Scientist: Which surface does this minibinder cover on its target, a carboxypeptidase regulatory-like domain-containing protein from Streptomyces?

The target sequence is MADEIGAEALIIRGRVRDSLGVALPRAVVTLSGAGGGRHLVKTRSAEDGGFTVIAPTHGEYLLAAFSPQLGSQSVAVRLDGRPVEVEFHIDVPGVPGVVPET

The 76-residue starting binder is SGKEITLNGKKMPADKAKELARKHPNNGPKLADLFDIVAEAQAKGESEDEDEDELEDAQDKLEAAMDELLEILKNS

Folding the sequences together gives this model.
């Protein structure tokens, strides 16, 4: 039960997507205590929207994702002996003003 | 104004950073607000009992937005 399970039990991973299922790269993913506040861990989503965060201990946390294009979403996470997987689906605005990229 | 800010460990003129943020069509106004939070806190030297959590949050979001904008400009 000890060391190997404990290490993997602190892993939170997942993806950041919009509400249409499109991956959102370069999103900021932060882990804070359950009440919010100071960021304990910070990372950025990859090109496929994927992220991995390692929490300092078991317990309850607030995981947040911010997409520069769309905004933020937060979710409560409990780490209690198993790794957790979280998917963000940040709402797409009604009429996007995004200029096409080359 | 004429101040410098630090993002990702790099300094840049505050007015240049705001100019770049305004080029982001969907987040320009929000980025300007985040920029002001960061610029004011950095000018004060916030390391004490103030809005450290708010500063960190604003800085993270601004850095992500600036990275995205710079990527768009690099590929244009």
């Amino acid at each position: 039960m000890a060391d190997e399970i404990g290490a993997e039990a602190l892993i939170i991973r997942g993806r950041v997507r919009d509400s249409l299922g499109v991956a959102l790269p370069r999103a900021v993913v932060t882990l804070s205590g359950a009440g919010g506040g100071r960021h304990l861990v910070k990372t950025r989503s990859a090109e496929d929207g994927g992220f991995t965060v390692i929490a300092p201990t078991h317990g309850e946390y607030l995981l947040a994702a911010f997409s520069p294009q769309l905004g933020s979403q937060s979710v409560a996470v409990r780490l209690d002996g198993r790794p957790v997987e979280v998917e963000f689906h940040i709402d797409v605005p009604g009429v996007p003003g995004v200029v096409p990229e080359t | 104004s004429g101040k410098e800010i630090t993002l990702n460990g790099k300094k840049m003129p505050a007015d240049k950073a705001k100019e770049l943020a305004r080029k982001h069509p969907n987040n320009g106004p929000k980025l300007a607000d985040l920029f002001d939070i960061v610029a004011e806190a950095q000018a004060k030297g916030e390391s004490e009992d103030e809005d450290e959590d708010e500063l960190e949050d604003a800085q993270d979001k601004l850095e992500a937005a600036m990275d995205e904008l710079l990527e768009i400009l690099k590929n244009s």

Colleague: It covers strands and loops bearing the target's basic Arg26, Arg38, Lys42 and Arg44, along with His39 and the nonpolar Phe66 and Pro68. The binder lays its acidic third helix across them, while its loop around Asn27 meets target Pro68 and Gln69. All structures and binding effects here come from a model, with nothing measured. Each mutant is built on, and compared with, the best design so far, the template.

Scientist: What does p.Glu56Met/p.Glu68Gln do in the binder's third helix?

Colleague: It is predicted to impair binding. Binder Glu56 only grazes the target, but Glu68 rests on target Pro68 and forms a salt bridge with Arg26, which neutral glutamine cannot reproduce. The mutant has no reliable placement, so that explanation is an inference.

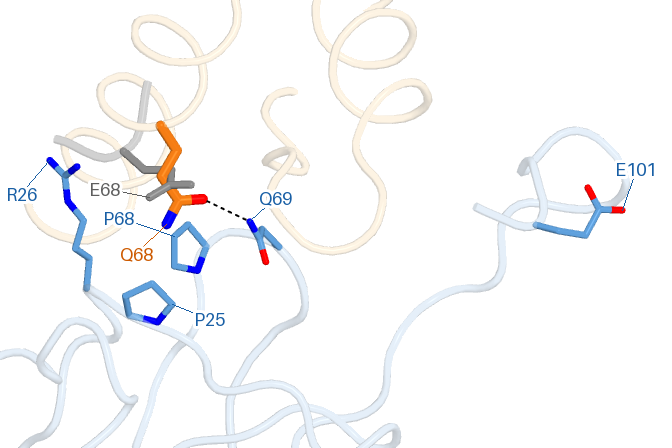
The p.Glu68Gln replacement near target Arg26, Pro68 and Gln69, with the old side chain gray, the new one orange and target residues blue. Throughout, dashed lines are the polar contacts of just the one model drawn; the text follows the consensus of the predictions, so the two can differ.

Scientist: And p.Asn26Asp/p.Glu63Tyr?

Colleague: That is expected to be a weaker binder. Loop residue Asn26 brushes target Gln69, and helical Glu63 skims target Lys42 and Arg44. Tyrosine might forfeit some electrostatic attraction, but the new contacts are uncertain.

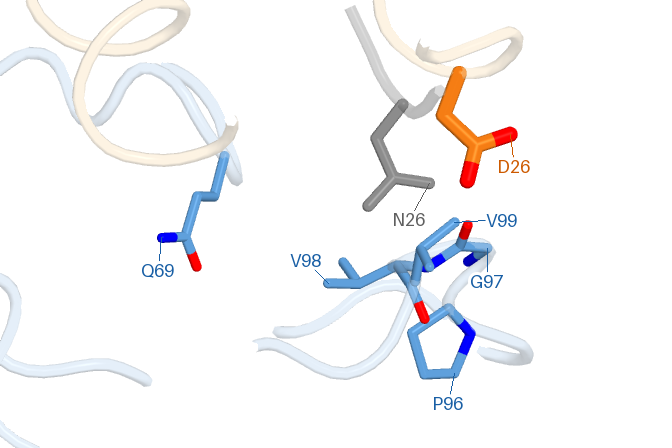
The p.Asn26Asp replacement overlaid on the template's pose, near target Gln69 and Pro96.

Scientist: What about p.Asp53Trp/p.Lys61Asp?

Colleague: The pair is predicted to be damaging. Binder Asp53 lies against target Gly37 and Arg38, hydrogen bonding to the latter's backbone, while binder Lys61 leans on target Phe66. No dependable arrangement emerges, but tryptophan cannot accept that hydrogen bond, and aspartate lacks lysine's long hydrocarbon stem.

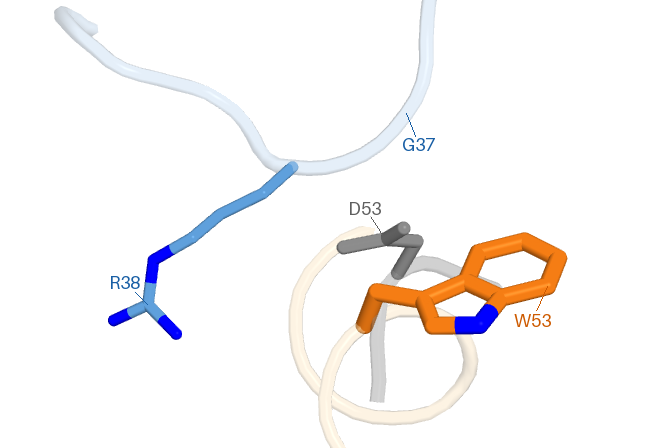
The p.Asp53Trp replacement overlaid on the template's pose, beside target Gly37 and Arg38.

Scientist: How does p.Asn27Thr/p.Glu63Gln fare?

Colleague: It is less likely to bind, by the model. Binder Asn27 hydrogen bonds to the backbone of target Pro68, which shorter, branched threonine may not reach. Gln63 also removes a charge near target Lys42. Without a trustworthy complex, both remain possible causes.

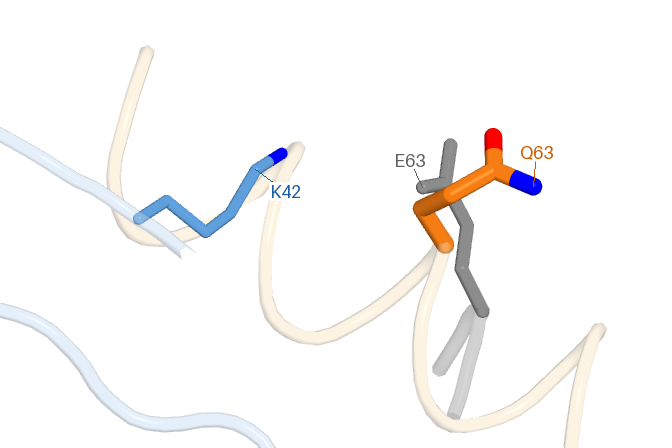
The p.Glu63Gln replacement overlaid on the template's pose, near target Lys42.

Scientist: Suppose we take p.Asn26Asp/p.Glu50Ala?

Colleague: These loop replacements are predicted to impair binding. Binder Asn26 has only a glancing contact, Glu50 has no lasting one, and the mutant's position is unresolved, so contacts explain little.

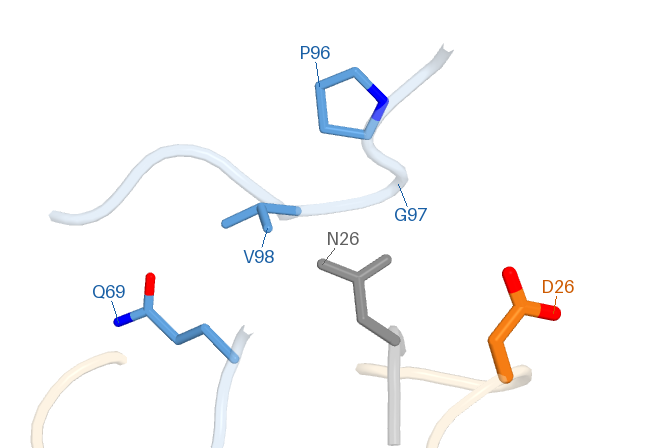
The p.Asn26Asp replacement overlaid on the template's pose, near target Gln69, Pro96 and Gly97.

Scientist: What happens with p.Glu52Asp/p.Ile72Phe?

Colleague: A weaker binder is expected. Glu52, in a binder loop, pairs with target Arg38, whereas helical Ile72 makes no regular contact. Aspartate keeps the charge but may lack the reach, though the model cannot place this mutant securely.

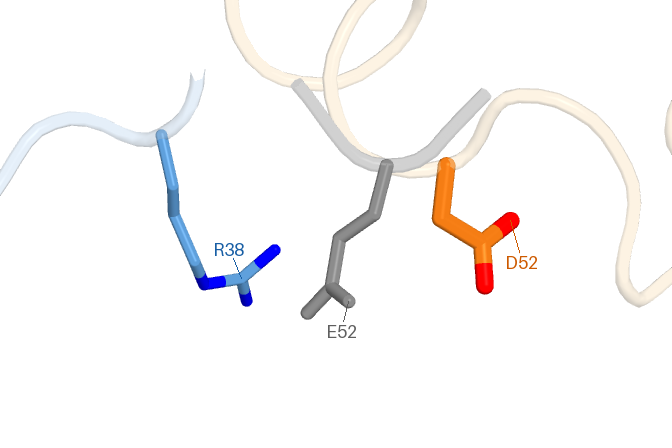
The p.Glu52Asp replacement beside target Arg38.

Scientist: And p.Glu56Leu/p.Glu68Thr?

Colleague: It is predicted to be damaging, with no settled binding geometry. Leucine puts a nonpolar group at the interface's edge, and threonine cannot supply the charge that pairs with target Arg26.

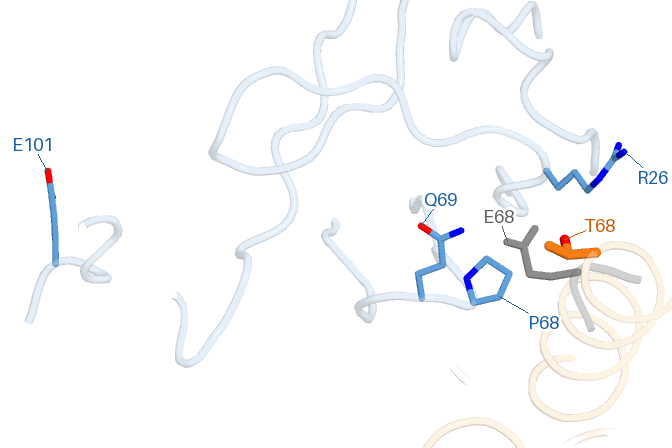
The p.Glu68Thr replacement near target Arg26 and Pro68.

Scientist: What of p.Glu56Leu/p.Glu68Ala?

Colleague: By the model, it is less likely to bind, and its placement is unclear. Losing the salt bridge to target Arg26 would fit glutamine, threonine and alanine alike, but each comes with a replacement of binder Glu56. The starting design remains the template.

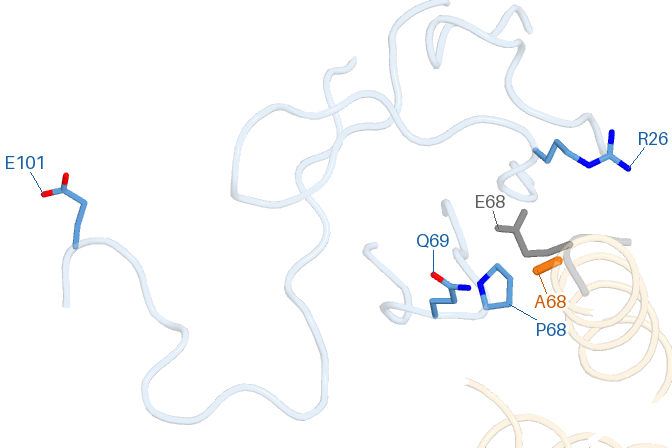
The p.Glu68Ala replacement near target Arg26 and Pro68.

Scientist: How about p.Pro25Phe/p.Asn26Pro/p.Ser47Asp/p.Glu56Arg?

Colleague: This is expected to be a much stronger binder, and it becomes the template. Binder Phe25 lies against target Gln69, where the old proline had no regular contact. Binder Pro26 nestles against target Leu70 and Pro93, whereas asparagine merely brushed Gln69. Asp47 and Arg56 stay off the target, and the binder shifts, losing its Glu52 salt bridge to target Arg38. Added nonpolar packing by the loop is a plausible cause, although no replacement is isolated.

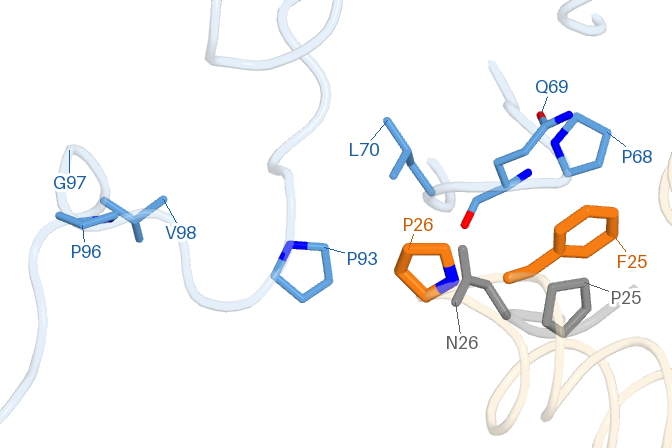
The p.Pro25Phe/p.Asn26Pro replacements near target Gln69, Leu70 and Pro93.

Scientist: On that template, what does p.Ala32Val/p.Asp57Glu/p.Ala64Asp/p.Ala65Phe do?

Colleague: It is predicted to impair binding severely, leaving no credible arrangement. Binder Ala32, in the second helix, is off the interface, but Asp57 hydrogen bonds to target His39. Both third-helix alanines graze target Pro68, with Ala64 also near target Val28 and Arg44. A carboxylate and an aromatic ring may crowd that space, while the longer Glu57 may misalign the hydrogen bond.

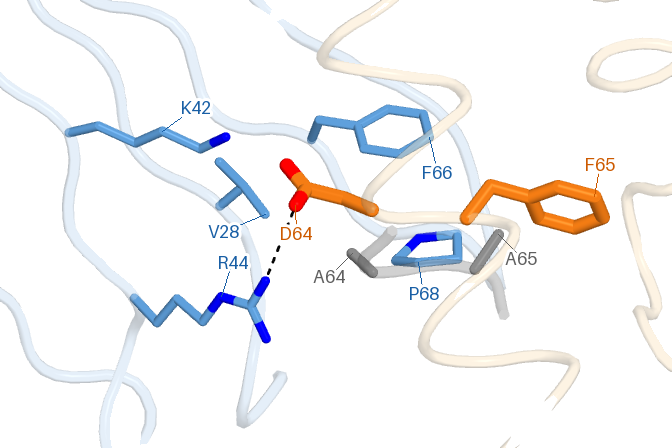
The p.Ala64Asp/p.Ala65Phe replacements near target Val28, Arg44, Phe66 and Pro68.

Scientist: And p.Ile37Lys/p.Ala43Glu?

Colleague: The pair is predicted to be tolerated, with essentially no change, and is not carried forward. Neither of these second-helix positions engages the target before or after.

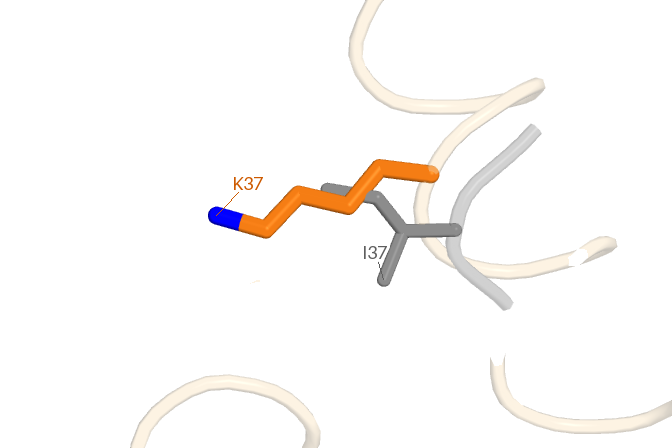
The p.Ile37Lys replacement, with no target residue close enough to draw.

Scientist: What about p.Ile37Lys/p.Leu73Glu?

Colleague: That is predicted to improve binding, and both replacements join the template. Nonpolar side chains in the second and third helices become charged, but neither position holds onto the target, so contacts do not explain it. The previous mutant hints that binder Glu73 matters, though it may depend on Lys37.

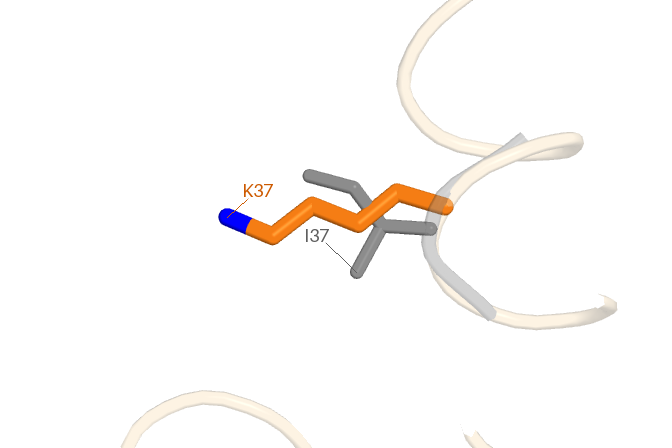
The p.Ile37Lys replacement, with no target residue within drawing range.

Scientist: How does p.Ala43Glu/p.Arg56Glu/p.Met66Phe/p.Glu68Asp compare?

Colleague: It is far less likely to bind, by the model. Binder Asp68 keeps the salt bridge to target Arg26 but loses glutamate's packing against Arg26 and Pro68 and its hydrogen bond to Gln69. Binder Pro26 also leaves target Leu70 and Pro93. The other replaced positions stay out of contact. Length may therefore matter at position 68 as well as charge, though the accompanying replacements could contribute.

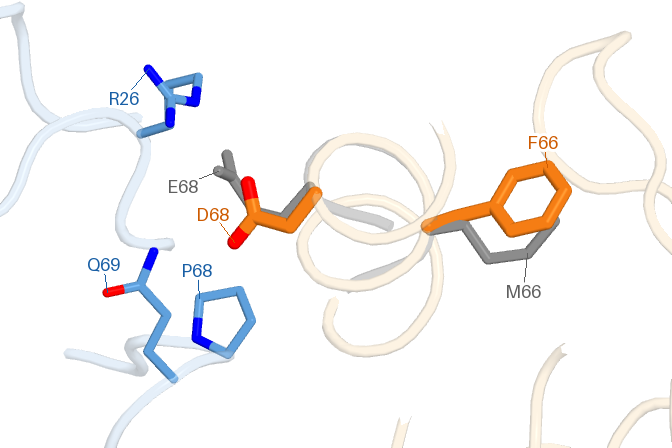
The p.Met66Phe/p.Glu68Asp replacements, with target Arg26, Pro68 and Gln69.

Scientist: And p.Pro26Gln/p.Glu68Tyr?

Colleague: A much weaker binder is expected, with no convincing placement. Flexible, polar glutamine replaces the ring that meets target Leu70 and Pro93, and tyrosine removes the charge facing target Arg26. Either could be responsible.

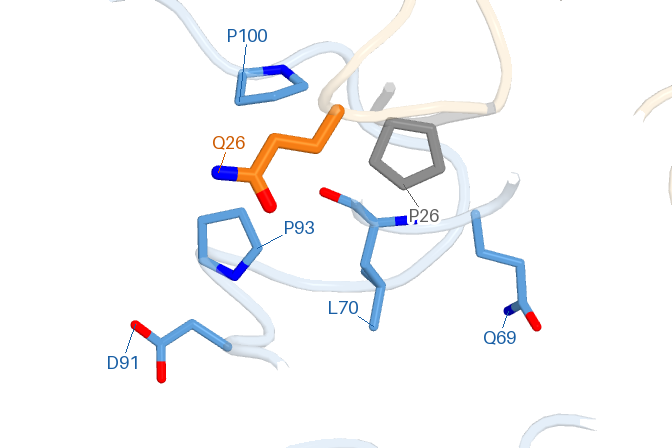
The p.Pro26Gln replacement near target Gln69, Leu70 and Pro93.

Scientist: What comes of p.Leu31Met/p.Asp57Glu?

Colleague: It is predicted to be very damaging. Met31, in the binder's second helix, settles against target Phe66, which leucine only skimmed, but Glu57 loses aspartate's hydrogen bond to target His39. Binder Pro26 and Ala64 gain contact with target Gln69 and Pro68, respectively. However, binder Pro26 and Asn27 both release target Leu70, and Asn27 loses its backbone hydrogen bond with target Gln69. The new packing apparently cannot compensate.

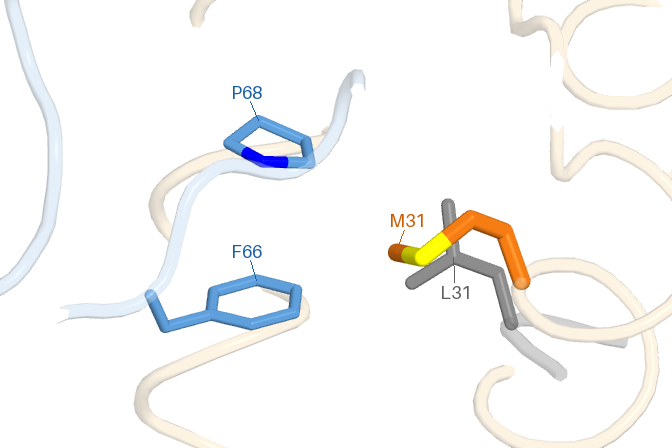
The p.Leu31Met replacement near target Phe66 and Pro68.

Scientist: What is the effect of p.Ala64Trp/p.Ala65Ile?

Colleague: It is predicted to impair binding greatly. Where the alanines made faint contact, Trp64 presses on target Thr43 and Arg44, and Ile65 on target Phe66 and Pro68. The binder shifts, bringing its Gly28 and Pro29 onto the target, while its Pro26 leaves target Leu70 and Pro93 and its Asn27 loses the backbone bond to Gln69. Bulk on the helix seems to push the loop out of register.

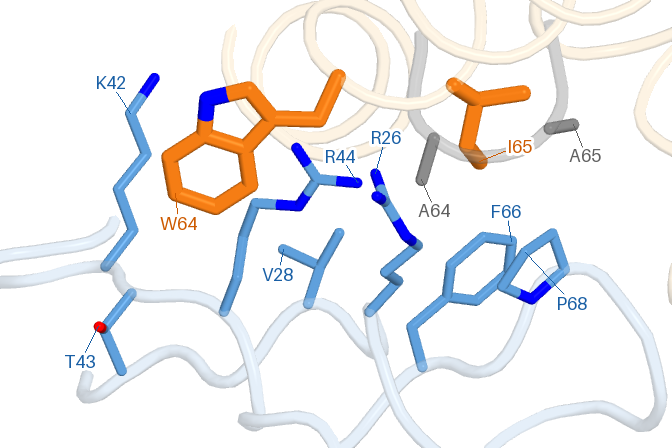
The p.Ala64Trp/p.Ala65Ile replacements near target Thr43, Arg44, Phe66 and Pro68.

Scientist: And p.Asp33Glu/p.Gln59Lys?

Colleague: The pair is predicted to be advantageous and enters the template. It lengthens an acid in the second helix and adds a positive charge to the third. Neither position keeps contact with the target, before or after. Glutamate suits helices better than aspartate does, but that reason is speculative.

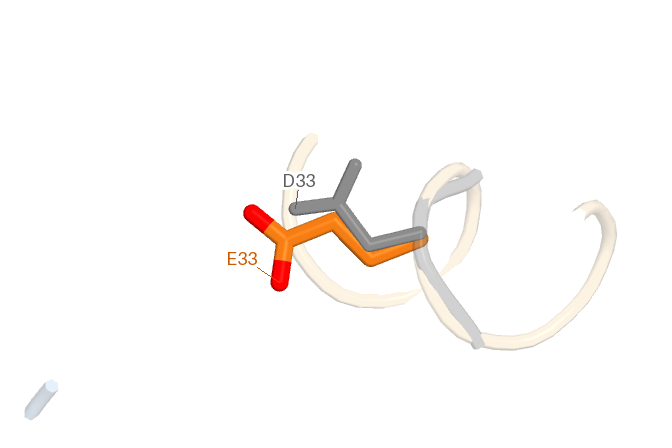
The p.Asp33Glu replacement, with no target residue near enough to show.

Scientist: How does p.Pro26Ser/p.Asp60Met/p.Lys61Leu/p.Glu68Gln fare?

Colleague: By the model, it is much less likely to bind, and its contacts are unresolved. Binder Asp60 hydrogen bonds to target His39 and pairs with Lys42, roles that methionine suits poorly. The mutant also removes the loop's proline ring and the charge facing target Arg26, and puts a branched side chain by target Phe66. These effects cannot be separated.

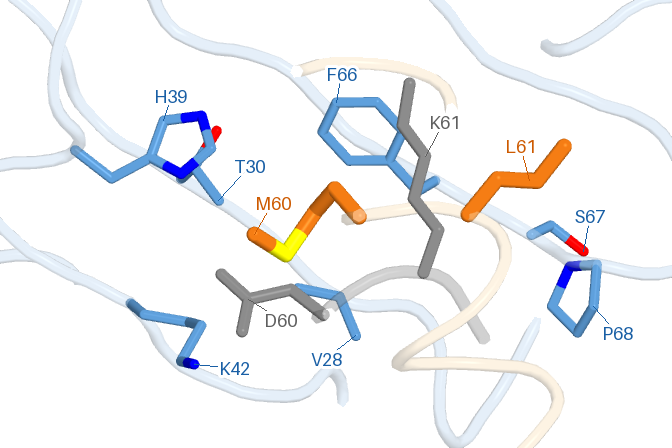
The p.Asp60Met/p.Lys61Leu replacements near target His39, Lys42 and Phe66.

Scientist: What about p.Asp51Gln/p.Ala64Ile?

Colleague: It is expected to be a far weaker binder, and it cannot be reliably positioned. Binder Asp51 sits in a loop off the interface, while Ala64 lies close to target Val28, Arg44 and Pro68. Limited room would fit aspartate, tryptophan and isoleucine there, although none appears alone.

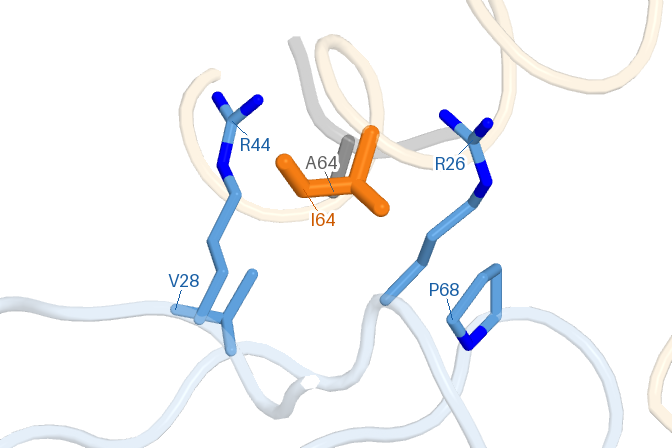
The p.Ala64Ile replacement near target Val28, Arg44 and Pro68.

Scientist: Which design is best overall?

Colleague: Its sequence is SGKEITLNGKKMPADKAKELARKHFPNGPKLAELFDKVAEAQAKGEDEDEDEDELRDAKDKLEAAMDELLEIEKNS

It carries p.Pro25Phe/p.Asn26Pro/p.Asp33Glu/p.Ile37Lys/p.Ser47Asp/p.Glu56Arg/p.Gln59Lys/p.Leu73Glu. It is expected to be a much stronger binder than the starting design, and its interface is modelled with confidence.

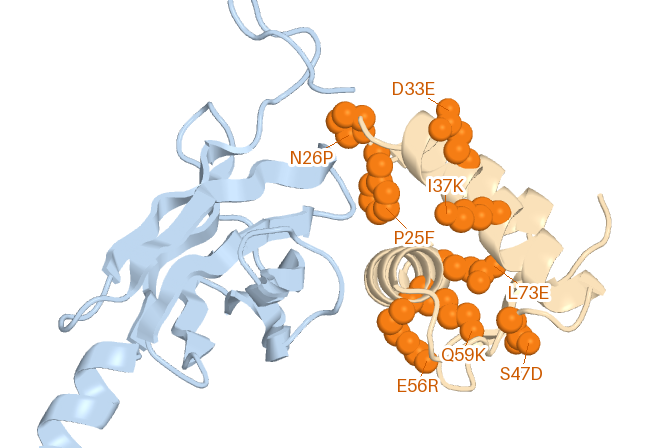
The whole final complex, with the target pale blue, the binder pale orange and side chains that differ from the start as orange spheres.

Scientist: So what does this target want from a binder?

Colleague: The predictions favor an acidic helix beside a closely fitted loop. On the helix, binder Asp53 bonds to the backbone of target Arg38, Asp57 to target His39, and Asp60 to target His39 and Lys42. Binder Asp67 and Glu68 form salt bridges with target Arg44 and Arg26, respectively, while the long Lys61 side chain covers target Phe66.

In the loop, they favor an aromatic Phe25 against target Pro68 and Gln69, a rigid, nonpolar Pro26 against target Leu70 and Pro93, and Asn27 bonded backbone to backbone with target Gln69.

Because replacements come in groups, the cautions are tentative. The predictions favor keeping binder Ala64 and Ala65 small, and disfavor neutralizing the contacting acids or swapping aspartate and glutamate at binder positions 57 and 68. Charged replacements away from the interface can help, but extra packing appears unhelpful when it pulls the loop off target Leu70.